Interviewer: The target is a zinc ribbon domain-containing protein from Streptomycetaceae, and the binder is a minibinder of 70 residues.
Target sequence: MSAVDAVDAVSVPGAGGAVAALEAPPVPCPLCRVPADPVTLRCPSCREDLSVLFRLRYAGRIDYNRALEALAAGEGPLALGLLHRAVAAEPGLRPARDLLESLGGAGPEGGEPVGREGDTP
Starting design: SDIIDRLERILEEAERILSSPSLSNKEKHREIMKILAPVLMEIENISPDKFREVARLRRKMEDIVERLRQ

Backbone model:
């Protein structure tokens, strides 16, 4: 029944198996300089909510990880949109670029010609 | 209309808050997070043709927040 088997791993057809979610380490509190709690995203010292800062810092990885969840739920169009957004936010995020490419998404182009595969005989 | 215009206006307000002589760094942080939080929810649903400009504006937001760390 479970489509996603392991912690954060997702089966992806073009990737030769499961791909793993990317790590997003806790951000340091700008006031207290201690790391945020990784679950609550609050500073353990001053209790400030650091979730906005976390989302600013890791926008690309967050979108990538959500794309993995969308794939596990069978929502291909959502996953492609999330991967395009992840690559725009973090162009050097190789796992997102590789996954987008493996799904046959025409990421940079936005759309591919119907029924065309390029160099097929 | 206007998620890009809203982001730019929010960045202008964030700069004004950052420059306030009457707010402590803690108060500046809270005020800036209050104006950023709603827009970050909105940018999760933007059209793909705006992704690059939104990414640019997001990086400016990060720069503002980093300046609070001083």
């Amino acid at each position: 029944m479970s489509a996603v088997d392991a912690v954060d791993a997702v089966s992806v057809p073009g990737a030769g198996g499961a791909v793993a979610a990317l790590e997003a380490p806790p951000v340091p509190c700008p006031l207290c300089r201690v790391p945020a709690d990784p679950v609550t995203l609050r500073c353990p010292s001053c209790r400030e909510d650091l979730s906005v800062l976390f989302r600013l810092r890791y926008a690309g990885r967050i979108d990538y990880n959500r794309a993995l969840e969308a794939l596990a739920a069978g929502e291909g169009p959502l996953a492609l949109g999330l991967l395009h957004r992840a690559v725009a936010a973090e162009p050097g995020l190789r796992p997102a670029r590789d996954l987008l490419e493996s799904l046959g998404g025409a990421g940079p182009e936005g759309g591919e010609p119907v029924g065309r595969e390029g160099d097929t005989p | 209309s206007d998620i890009i215009d809203r982001l730019e206006r929010i960045l202008e307000e964030a700069e004004r808050i950052l420059s306030s002589p009457s707010l402590s760094n803690k108060e500046k942080h809270r005020e800036i997070m209050k104006i950023l939080a709603p827009v970050l929810m909105e940018i999760e649903n933007i059209s793909p043709d705006k992704f690059r400009e939104v990414a640019r504006l997001r990086r400016k937001m990060e720069d503002i927040v980093e300046r609070l760390r001083q």
The structures and the verdicts on binding discussed here are all computed by structure prediction; none has been measured.

Interviewer: The first design carries K26R + L40S + V65I. What do the old residues touch?

Designer: Lys26 and Leu40 sit on the binder's helix 2, Val65 on helix 3. Lys26 lies against the target's Leu31, Leu40 against its Val52, Arg55 and Leu56, and Val65 against its Leu53. Compared with the reference, which for now is the starting design, the predicted effect is negative. The model no longer settles on one way of binding, so there are no new contacts to read. One plausible reason is that serine is too small and polar for Leu40's largely greasy surroundings. The reference stays.

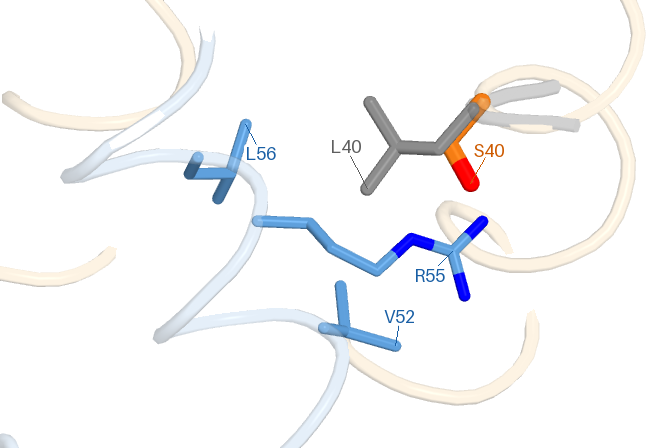
L40S, with the variant laid onto the earlier design's pose: old side chain gray, new one orange, and the target's Val52, Arg55 and Leu56 blue. Here and below, any dashes link polar atoms that lie close in one sampled model; only those that persist from model to model count as bonds in the text.

Interviewer: Next, L36K + E44A + R52Q.

Designer: On helix 2, Leu36 packs against the target's Val52, while Glu44 forms a salt bridge with its Arg66 and a backbone hydrogen bond to its Arg85. Arg52, on helix 3, only grazes the target's Ala88. This design is predicted to be damaging, and its binding pose is left unresolved. Lysine probably suits Val52 poorly, being charged where the neighbor is greasy. The reference is unchanged.

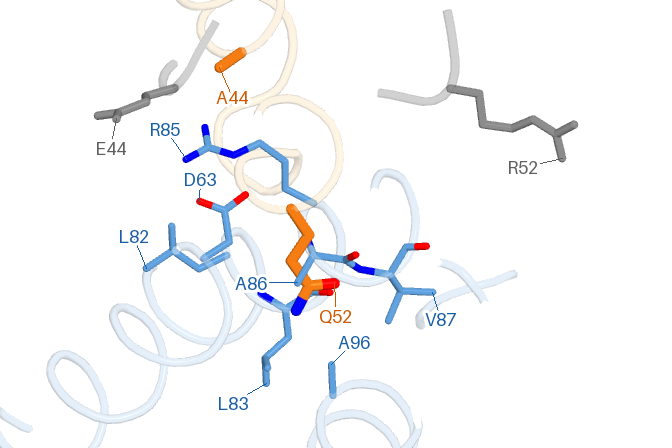
E44A and R52Q, with the variant laid onto the earlier design's pose, near the target's Asp63, Leu82, Arg85 and Ala86.

Interviewer: E44A comes back in the following design, A37G + E44A + F51N. What is at stake?

Designer: Ala37, on helix 2, makes slight contact with the target's Val52. Glu44 has the contacts just described. Phe51, on helix 3, packs against the target's His84, Arg85 and Ala88. Here the modelled interaction gets much stronger, and all three edits are carried forward. Asn51's side chain now hydrogen-bonds to Arg85 and to the backbone of Gly81. Ala44 keeps a backbone hydrogen bond, now to Arg66, and the binder's Ile46 and Ser47 gain backbone hydrogen bonds to Arg85. A polar side chain may suit this spot beside Arg85 better than an aromatic one, though the three edits can't be separated.

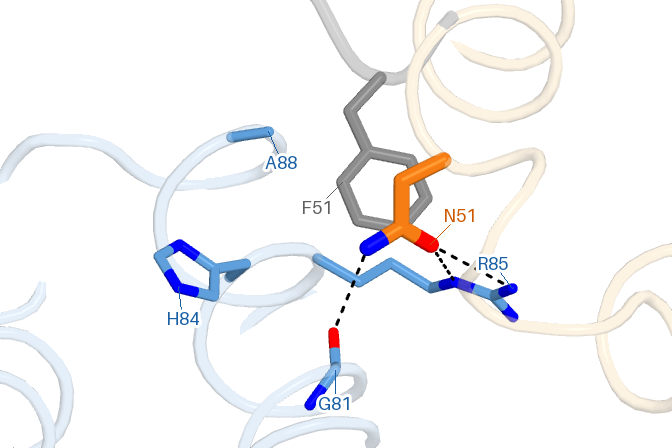
F51N beside the target's Gly81, His84, Arg85 and Ala88.

Interviewer: Then L40I + I43G + M61H.

Designer: Leu40 still packs on the target's Val52, Arg55 and Leu56. Ile43, also on helix 2, gives Arg85 a backbone hydrogen bond, and Met61, on helix 3, covers Leu56. The predicted effect is strongly negative, with no dependable pose. Histidine is more polar than methionine, which may cost something against Leu56. None of these edits is kept.

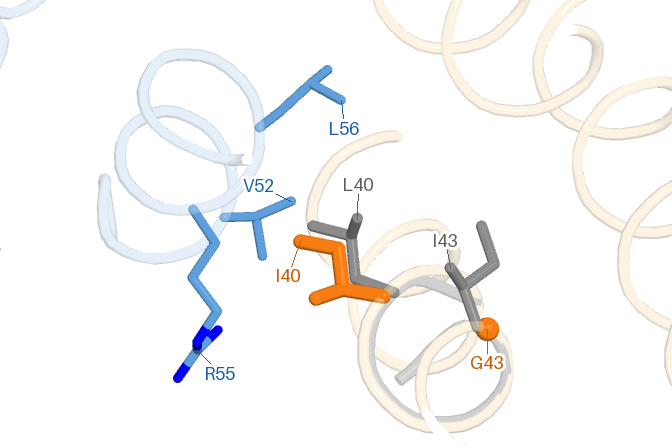
L40I and I43G, with the variant laid onto the earlier design's pose, near the target's Val52, Arg55 and Leu56.

Interviewer: What about K26L + L40V + I46V?

Designer: Lys26 rests on the target's Leu31 and Leu40 on the same trio as before. Ile46, in the loop between helices 2 and 3, hydrogen-bonds to Arg85 through its backbone. Against the reference, the set is predicted to be severely damaging, and the model can't place the binder reliably. Valine is smaller than leucine and may fill less space at position 40, but that is only a guess. The reference holds.

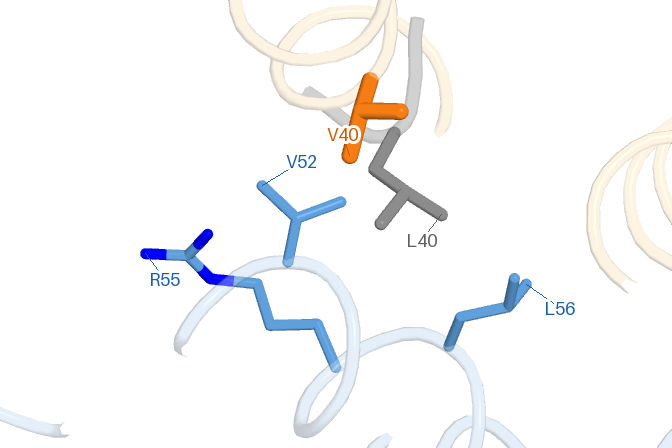
L40V, with the variant laid onto the earlier design's pose, by the target's Val52, Arg55 and Leu56.

Interviewer: The next edits are A44D + R58K + E62Q.

Designer: Ala44 has its backbone hydrogen bond to the target's Arg66. On helix 3, Arg58 packs on Ala59 and Arg85 and pairs with Asp63 in a salt bridge, while Glu62 lies on Leu56. The modelled interaction gets far weaker. Asp44 and Lys58 merely brush Arg85, and the salt bridge to Asp63 is gone. Gln62 still packs on Leu56 and adds a side-chain hydrogen bond to its backbone. Backbone hydrogen bonds from the binder's Ile43 and Ser47 to Arg85 disappear too. Losing the charge pair with Asp63 is a likely part of the cost. The edits are dropped.

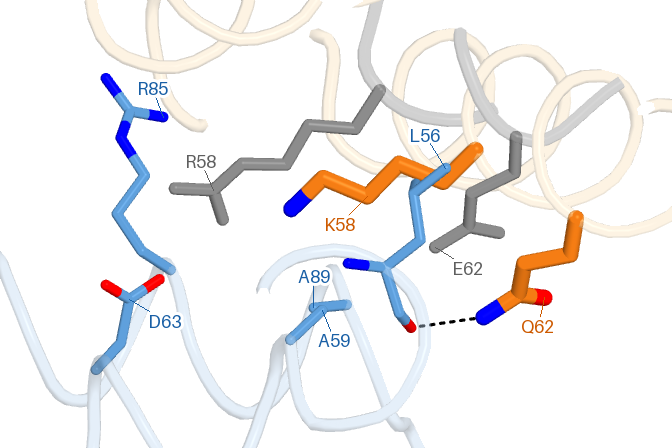
R58K and E62Q around the target's Leu56, Ala59, Asp63, Arg85 and Ala89.

Interviewer: And H29L + I46D + M61A?

Designer: His29, on helix 2, packs on the target's Pro30. Ile46 makes its backbone hydrogen bond to Arg85, and Met61 covers Leu56. This combination is predicted to be highly damaging, and the binder shifts on the target. Leu29 actually touches more, reaching Pro30, Leu31 and Glu48, and Ala61 still meets Leu56. Asp46, however, has no lasting contact, and Ile43 and Ser47 lose their hydrogen bonds to Arg85. Extra greasy contact at position 29 evidently doesn't make up for the rest. The reference stands.

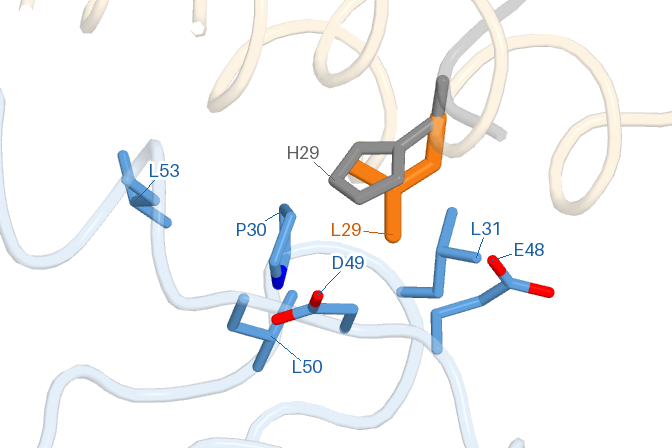
H29L near the target's Pro30, Leu31, Glu48, Asp49, Leu50 and Leu53.

Interviewer: Now R30K + I46W + V65M.

Designer: Arg30, on helix 2, forms a salt bridge with the target's Glu48. Ile46 holds Arg85 through its backbone, and Val65 packs on Leu53 and Leu56. The predicted effect is strongly negative, and the pose becomes uncertain. Lysine keeps the positive charge at position 30, so charge alone doesn't explain this; the bulk of tryptophan in the loop may be a problem. Nothing carries over.

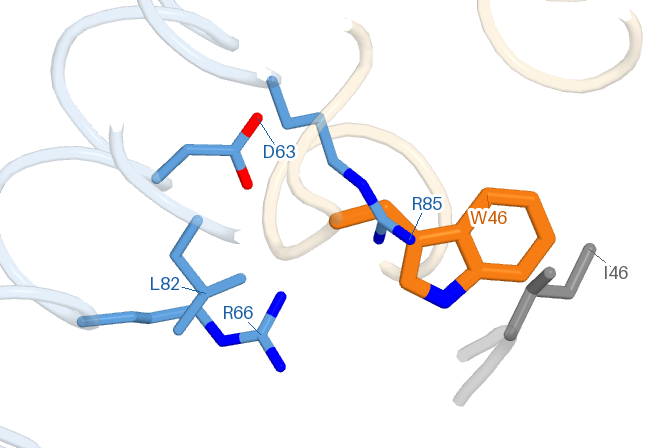
I46W, with the variant laid onto the earlier design's pose, near the target's Asp63, Arg66, Leu82 and Arg85.

Interviewer: K26R returns in the next design, with M41D + S47P.

Designer: Lys26 packs on the target's Leu31. Met41, on helix 2, has no steady contact, and Ser47, in the loop, gives Arg85 a backbone hydrogen bond. This time the set is predicted to be advantageous, and it becomes the new reference. Arg26 keeps Leu31, adds a salt bridge with Glu48, and hydrogen-bonds to the backbone of Cys46. Asp41 forms a salt bridge with Arg55, and Pro47 retains the hydrogen bond to Arg85. Two new pairs of opposite charges are the likeliest gain, though no edit is tested alone.

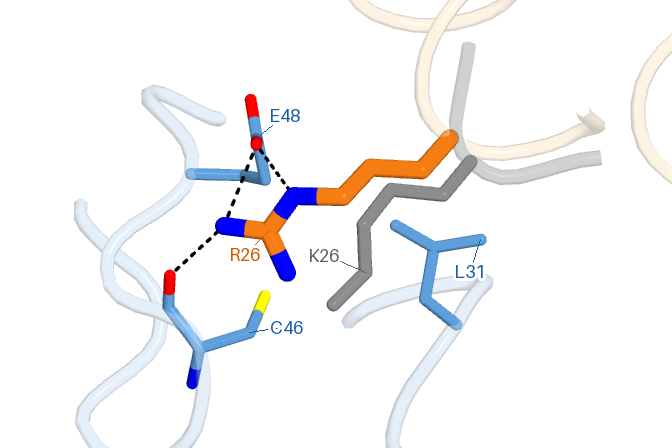
K26R beside the target's Leu31, Cys46 and Glu48.

Interviewer: Next come R6K + N25K + I46L.

Designer: Arg6, on helix 1, and Asn25, on helix 2, have no steady contact with the target. Ile46 has its backbone hydrogen bond to Arg85. The modelled interaction gets much weaker, with no trustworthy pose. The contacts don't explain such a large loss from edits this mild. The reference remains as it was.

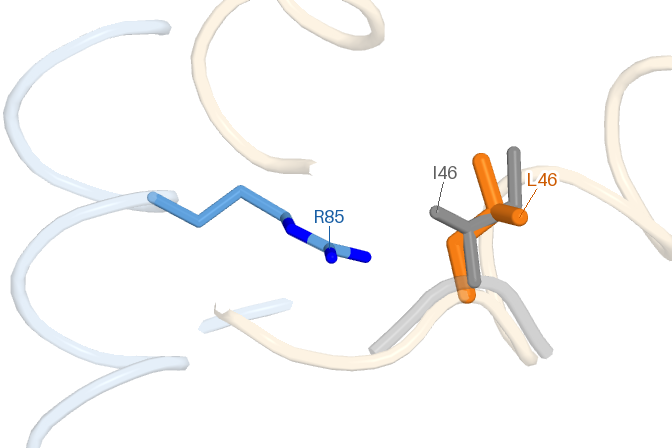
I46L, with the variant laid onto the earlier design's pose, near the target's Arg85.

Interviewer: R30A + R58K + E62V?

Designer: Arg30 pairs with the target's Glu48, Arg58 with its Asp63, and Glu62 lies on Leu56. The set is predicted to be very damaging. Ala30 hardly meets Glu48, although the binder's His29 now hydrogen-bonds to it. Lys58 keeps its salt bridge with Asp63, and Val62 still covers Leu56. Arg26 loses Leu31 and the backbone of Cys46. The missing positive charge at position 30 is a reasonable suspect. All three edits are left behind.

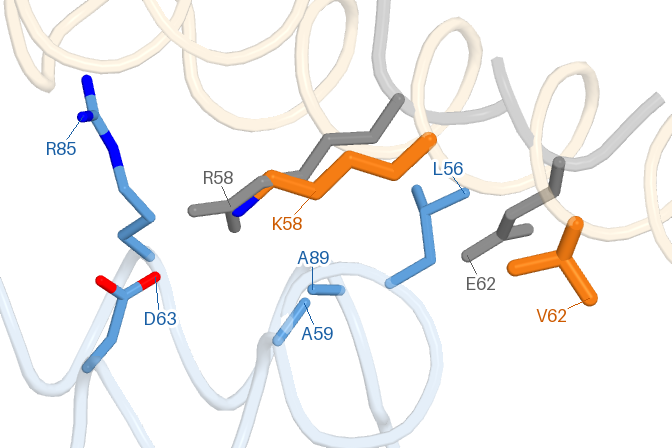
R58K and E62V around the target's Leu56, Ala59, Asp63, Arg85 and Ala89.

Interviewer: The following design has G37A + A44E + R58K, so two positions go back to their starting residues.

Designer: Gly37 lightly touches the target's Val52 and Arg55, Ala44 has its backbone hydrogen bond to Arg66, and Arg58 holds Asp63. The predicted effect is strongly negative, and no clear pose emerges. Without one, the contacts can't say which edit matters. The result does fit with glycine and alanine suiting positions 37 and 44 in this reference, which doesn't change.

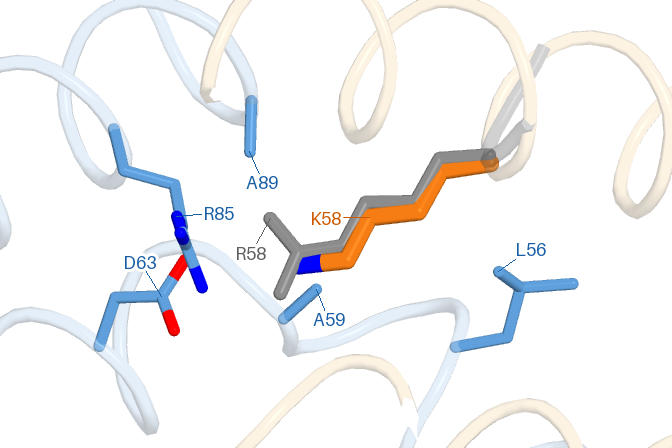
R58K, with the variant laid onto the earlier design's pose, near the target's Leu56, Ala59, Asp63, Arg85 and Ala89.

Interviewer: Then N51Q + M61F + E62M, all on helix 3.

Designer: Asn51's side chain hydrogen-bonds to the target's Arg85 and to the backbone of Gly81. Met61 and Glu62 both pack on Leu56. Relative to the reference, the modelled interaction gets far weaker, and its geometry can't be pinned down. Glutamine is polar like asparagine but longer, so size may matter at position 51 as well as polarity. The edits are not kept.

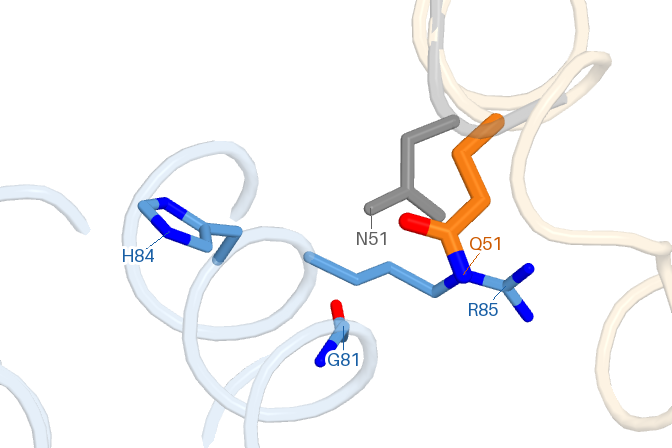
N51Q, with the variant laid onto the earlier design's pose, by the target's Gly81, His84 and Arg85.

Interviewer: N25K appears again, now with L36F + R69A.

Designer: Asn25 has no steady contact, Leu36 only skims the target's Val52, and Arg69, near the end of helix 3, just reaches Pro30. The design is predicted to be advantageous, and all three edits join the reference. Lys25 now packs on Leu31, Phe36 on Leu56, and Ala69 on Pro30, where the binder's Leu68 joins it. Arg26 gives up its hydrogen bond to Cys46, and Met33 its contact with Leu53. Phenylalanine's larger greasy surface probably helps against Leu56.

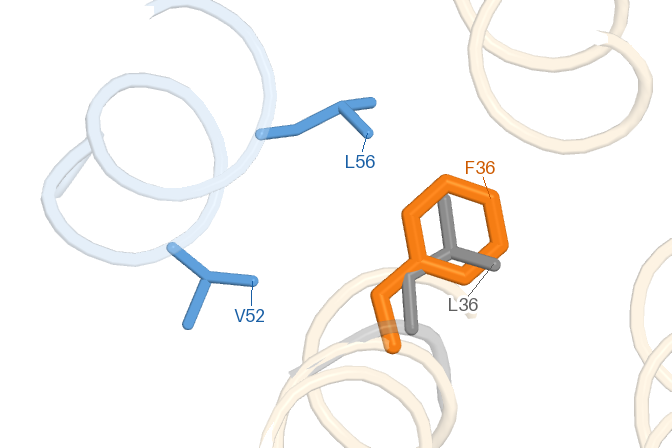
L36F beside the target's Val52 and Leu56.

Interviewer: What happens with L40F + I46V + A69G?

Designer: Leu40 packs on the target's Arg55 and Leu56, Ile46 has its backbone hydrogen bond to Arg85, and Ala69 rests on Pro30. The predicted effect is strongly negative. Phe40 keeps the same two neighbors, but Val46 loses steady contact, and backbone hydrogen bonds from Ile43, Ala44 and Pro47 vanish. Gly69 trades Pro30 for a backbone hydrogen bond to Arg33. The lost hydrogen bonds to Arg85 and Arg66 are the likeliest cost. The reference stays put.

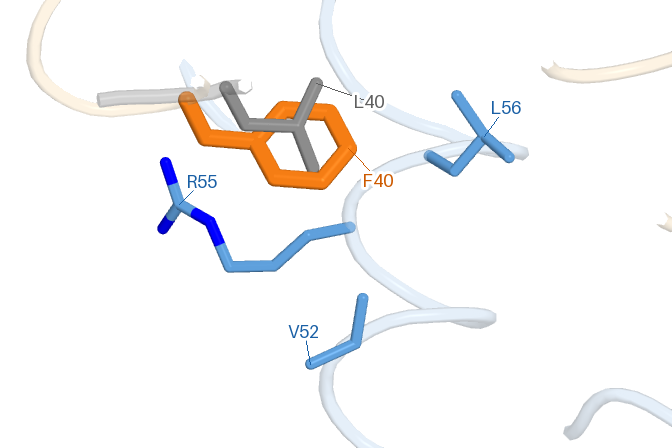
L40F, with the old binder laid onto the new pose, near the target's Val52, Arg55 and Leu56.

Interviewer: And D41S + A44V + N51S?

Designer: Asp41 forms a salt bridge with the target's Arg55, Ala44 has its backbone hydrogen bond to Arg66, and Asn51 binds Gly81 and Arg85. The modelled interaction gets much weaker. Ser41 has no steady contact, Val44 barely meets Arg85, and Ser51 only brushes Arg85 and Ala88. Serine is polar but smaller than asparagine, which may be why it falls short at position 51. None of the three is adopted.

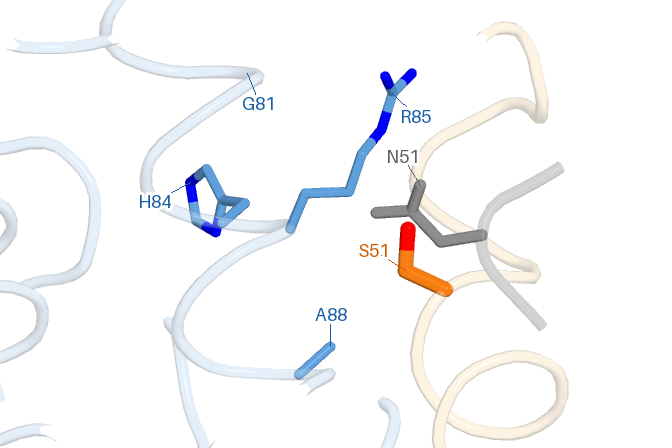
N51S near the target's Gly81, His84, Arg85 and Ala88.

Interviewer: Next, F36E + P47E + L68Q.

Designer: Phe36 packs on the target's Leu56, Pro47 gives Arg85 a backbone hydrogen bond, and Leu68, on helix 3, lies on Pro30. This is predicted to be highly damaging, and the pose is lost. A charged glutamate in place of Phe36 probably sits badly beside Leu56. The reference is kept.

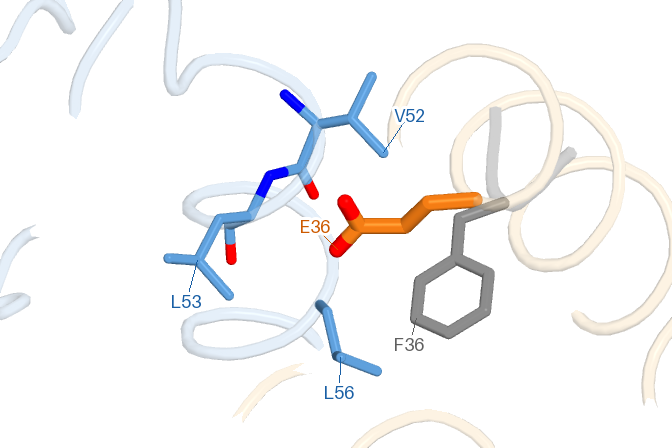
F36E, with the variant laid onto the earlier design's pose, by the target's Val52, Leu53 and Leu56.

Interviewer: And R26M + F36M + R58Q?

Designer: Arg26 packs on the target's Leu31 and pairs with Glu48, Phe36 covers Leu56, and Arg58 pairs with Asp63. The predicted effect is negative, plainly but not hugely. Met26 keeps Leu31 but loses Glu48, Met36 moves to Val52, and Gln58 just skims Leu56, Ala59 and Ala89. Both salt bridges go with the positive charges, which likely accounts for some of the loss. The edits are rejected.

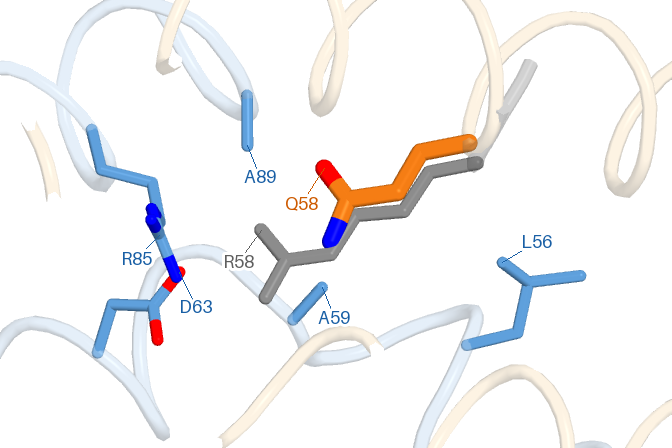
R58Q around the target's Leu56, Ala59, Asp63, Arg85 and Ala89.

Interviewer: Which design is the overall best?

Designer: The one that gained N25K + L36F + R69A, on top of A37G + E44A + F51N and K26R + M41D + S47P. It is predicted to be far better than the start, but whether it really binds is unknown.
Final design: SDIIDRLERILEEAERILSSPSLSKREKHREIMKIFGPVLDEIANIPPDKNREVARLRRKMEDIVERLAQ

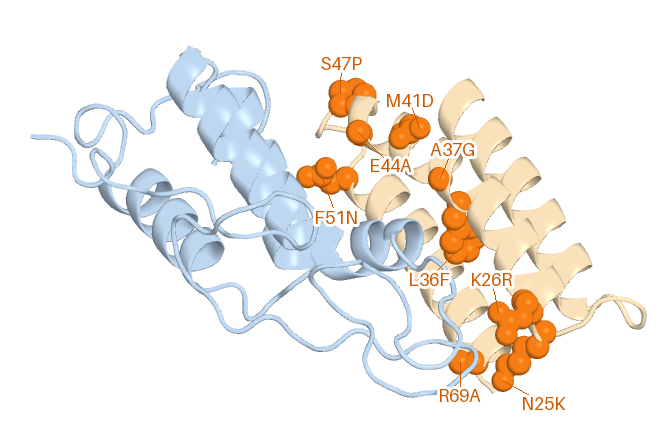
The whole final complex, with the target pale blue, the binder pale orange, and the side chains that differ from the start shown as orange spheres.

Interviewer: So what does this target want from a binder?

Designer: Every design changes three residues, so these are leanings, not proofs. Along helix 2, the predictions favor arginine at positions 26 and 30, facing the target's Glu48, and aspartate at 41, facing Arg55. They favor a large greasy residue at 36, with phenylalanine ahead of leucine or methionine, and leucine at 40, where serine, isoleucine, valine and phenylalanine all appear only in losing sets. Position 44 seems to want alanine, although E44A also features in one losing set.

In the loop, isoleucine at 46 and proline at 47 accompany the backbone hydrogen bonds to Arg85; every set that replaces Ile46 loses. On helix 3, asparagine at 51 looks better than phenylalanine, glutamine or serine, and arginine at 58 suits Asp63 better than glutamine, with lysine doubtful. Met61, Glu62, Val65 and Leu68 cover Leu56, Leu53 and Pro30, and no set that changes them wins. Alanine at 69 is favored beside Pro30.

The things to avoid are charge against the greasy patch around Leu56, loss of the positive charges facing Glu48 and Asp63, and changes that disturb the loop's hold on Arg85.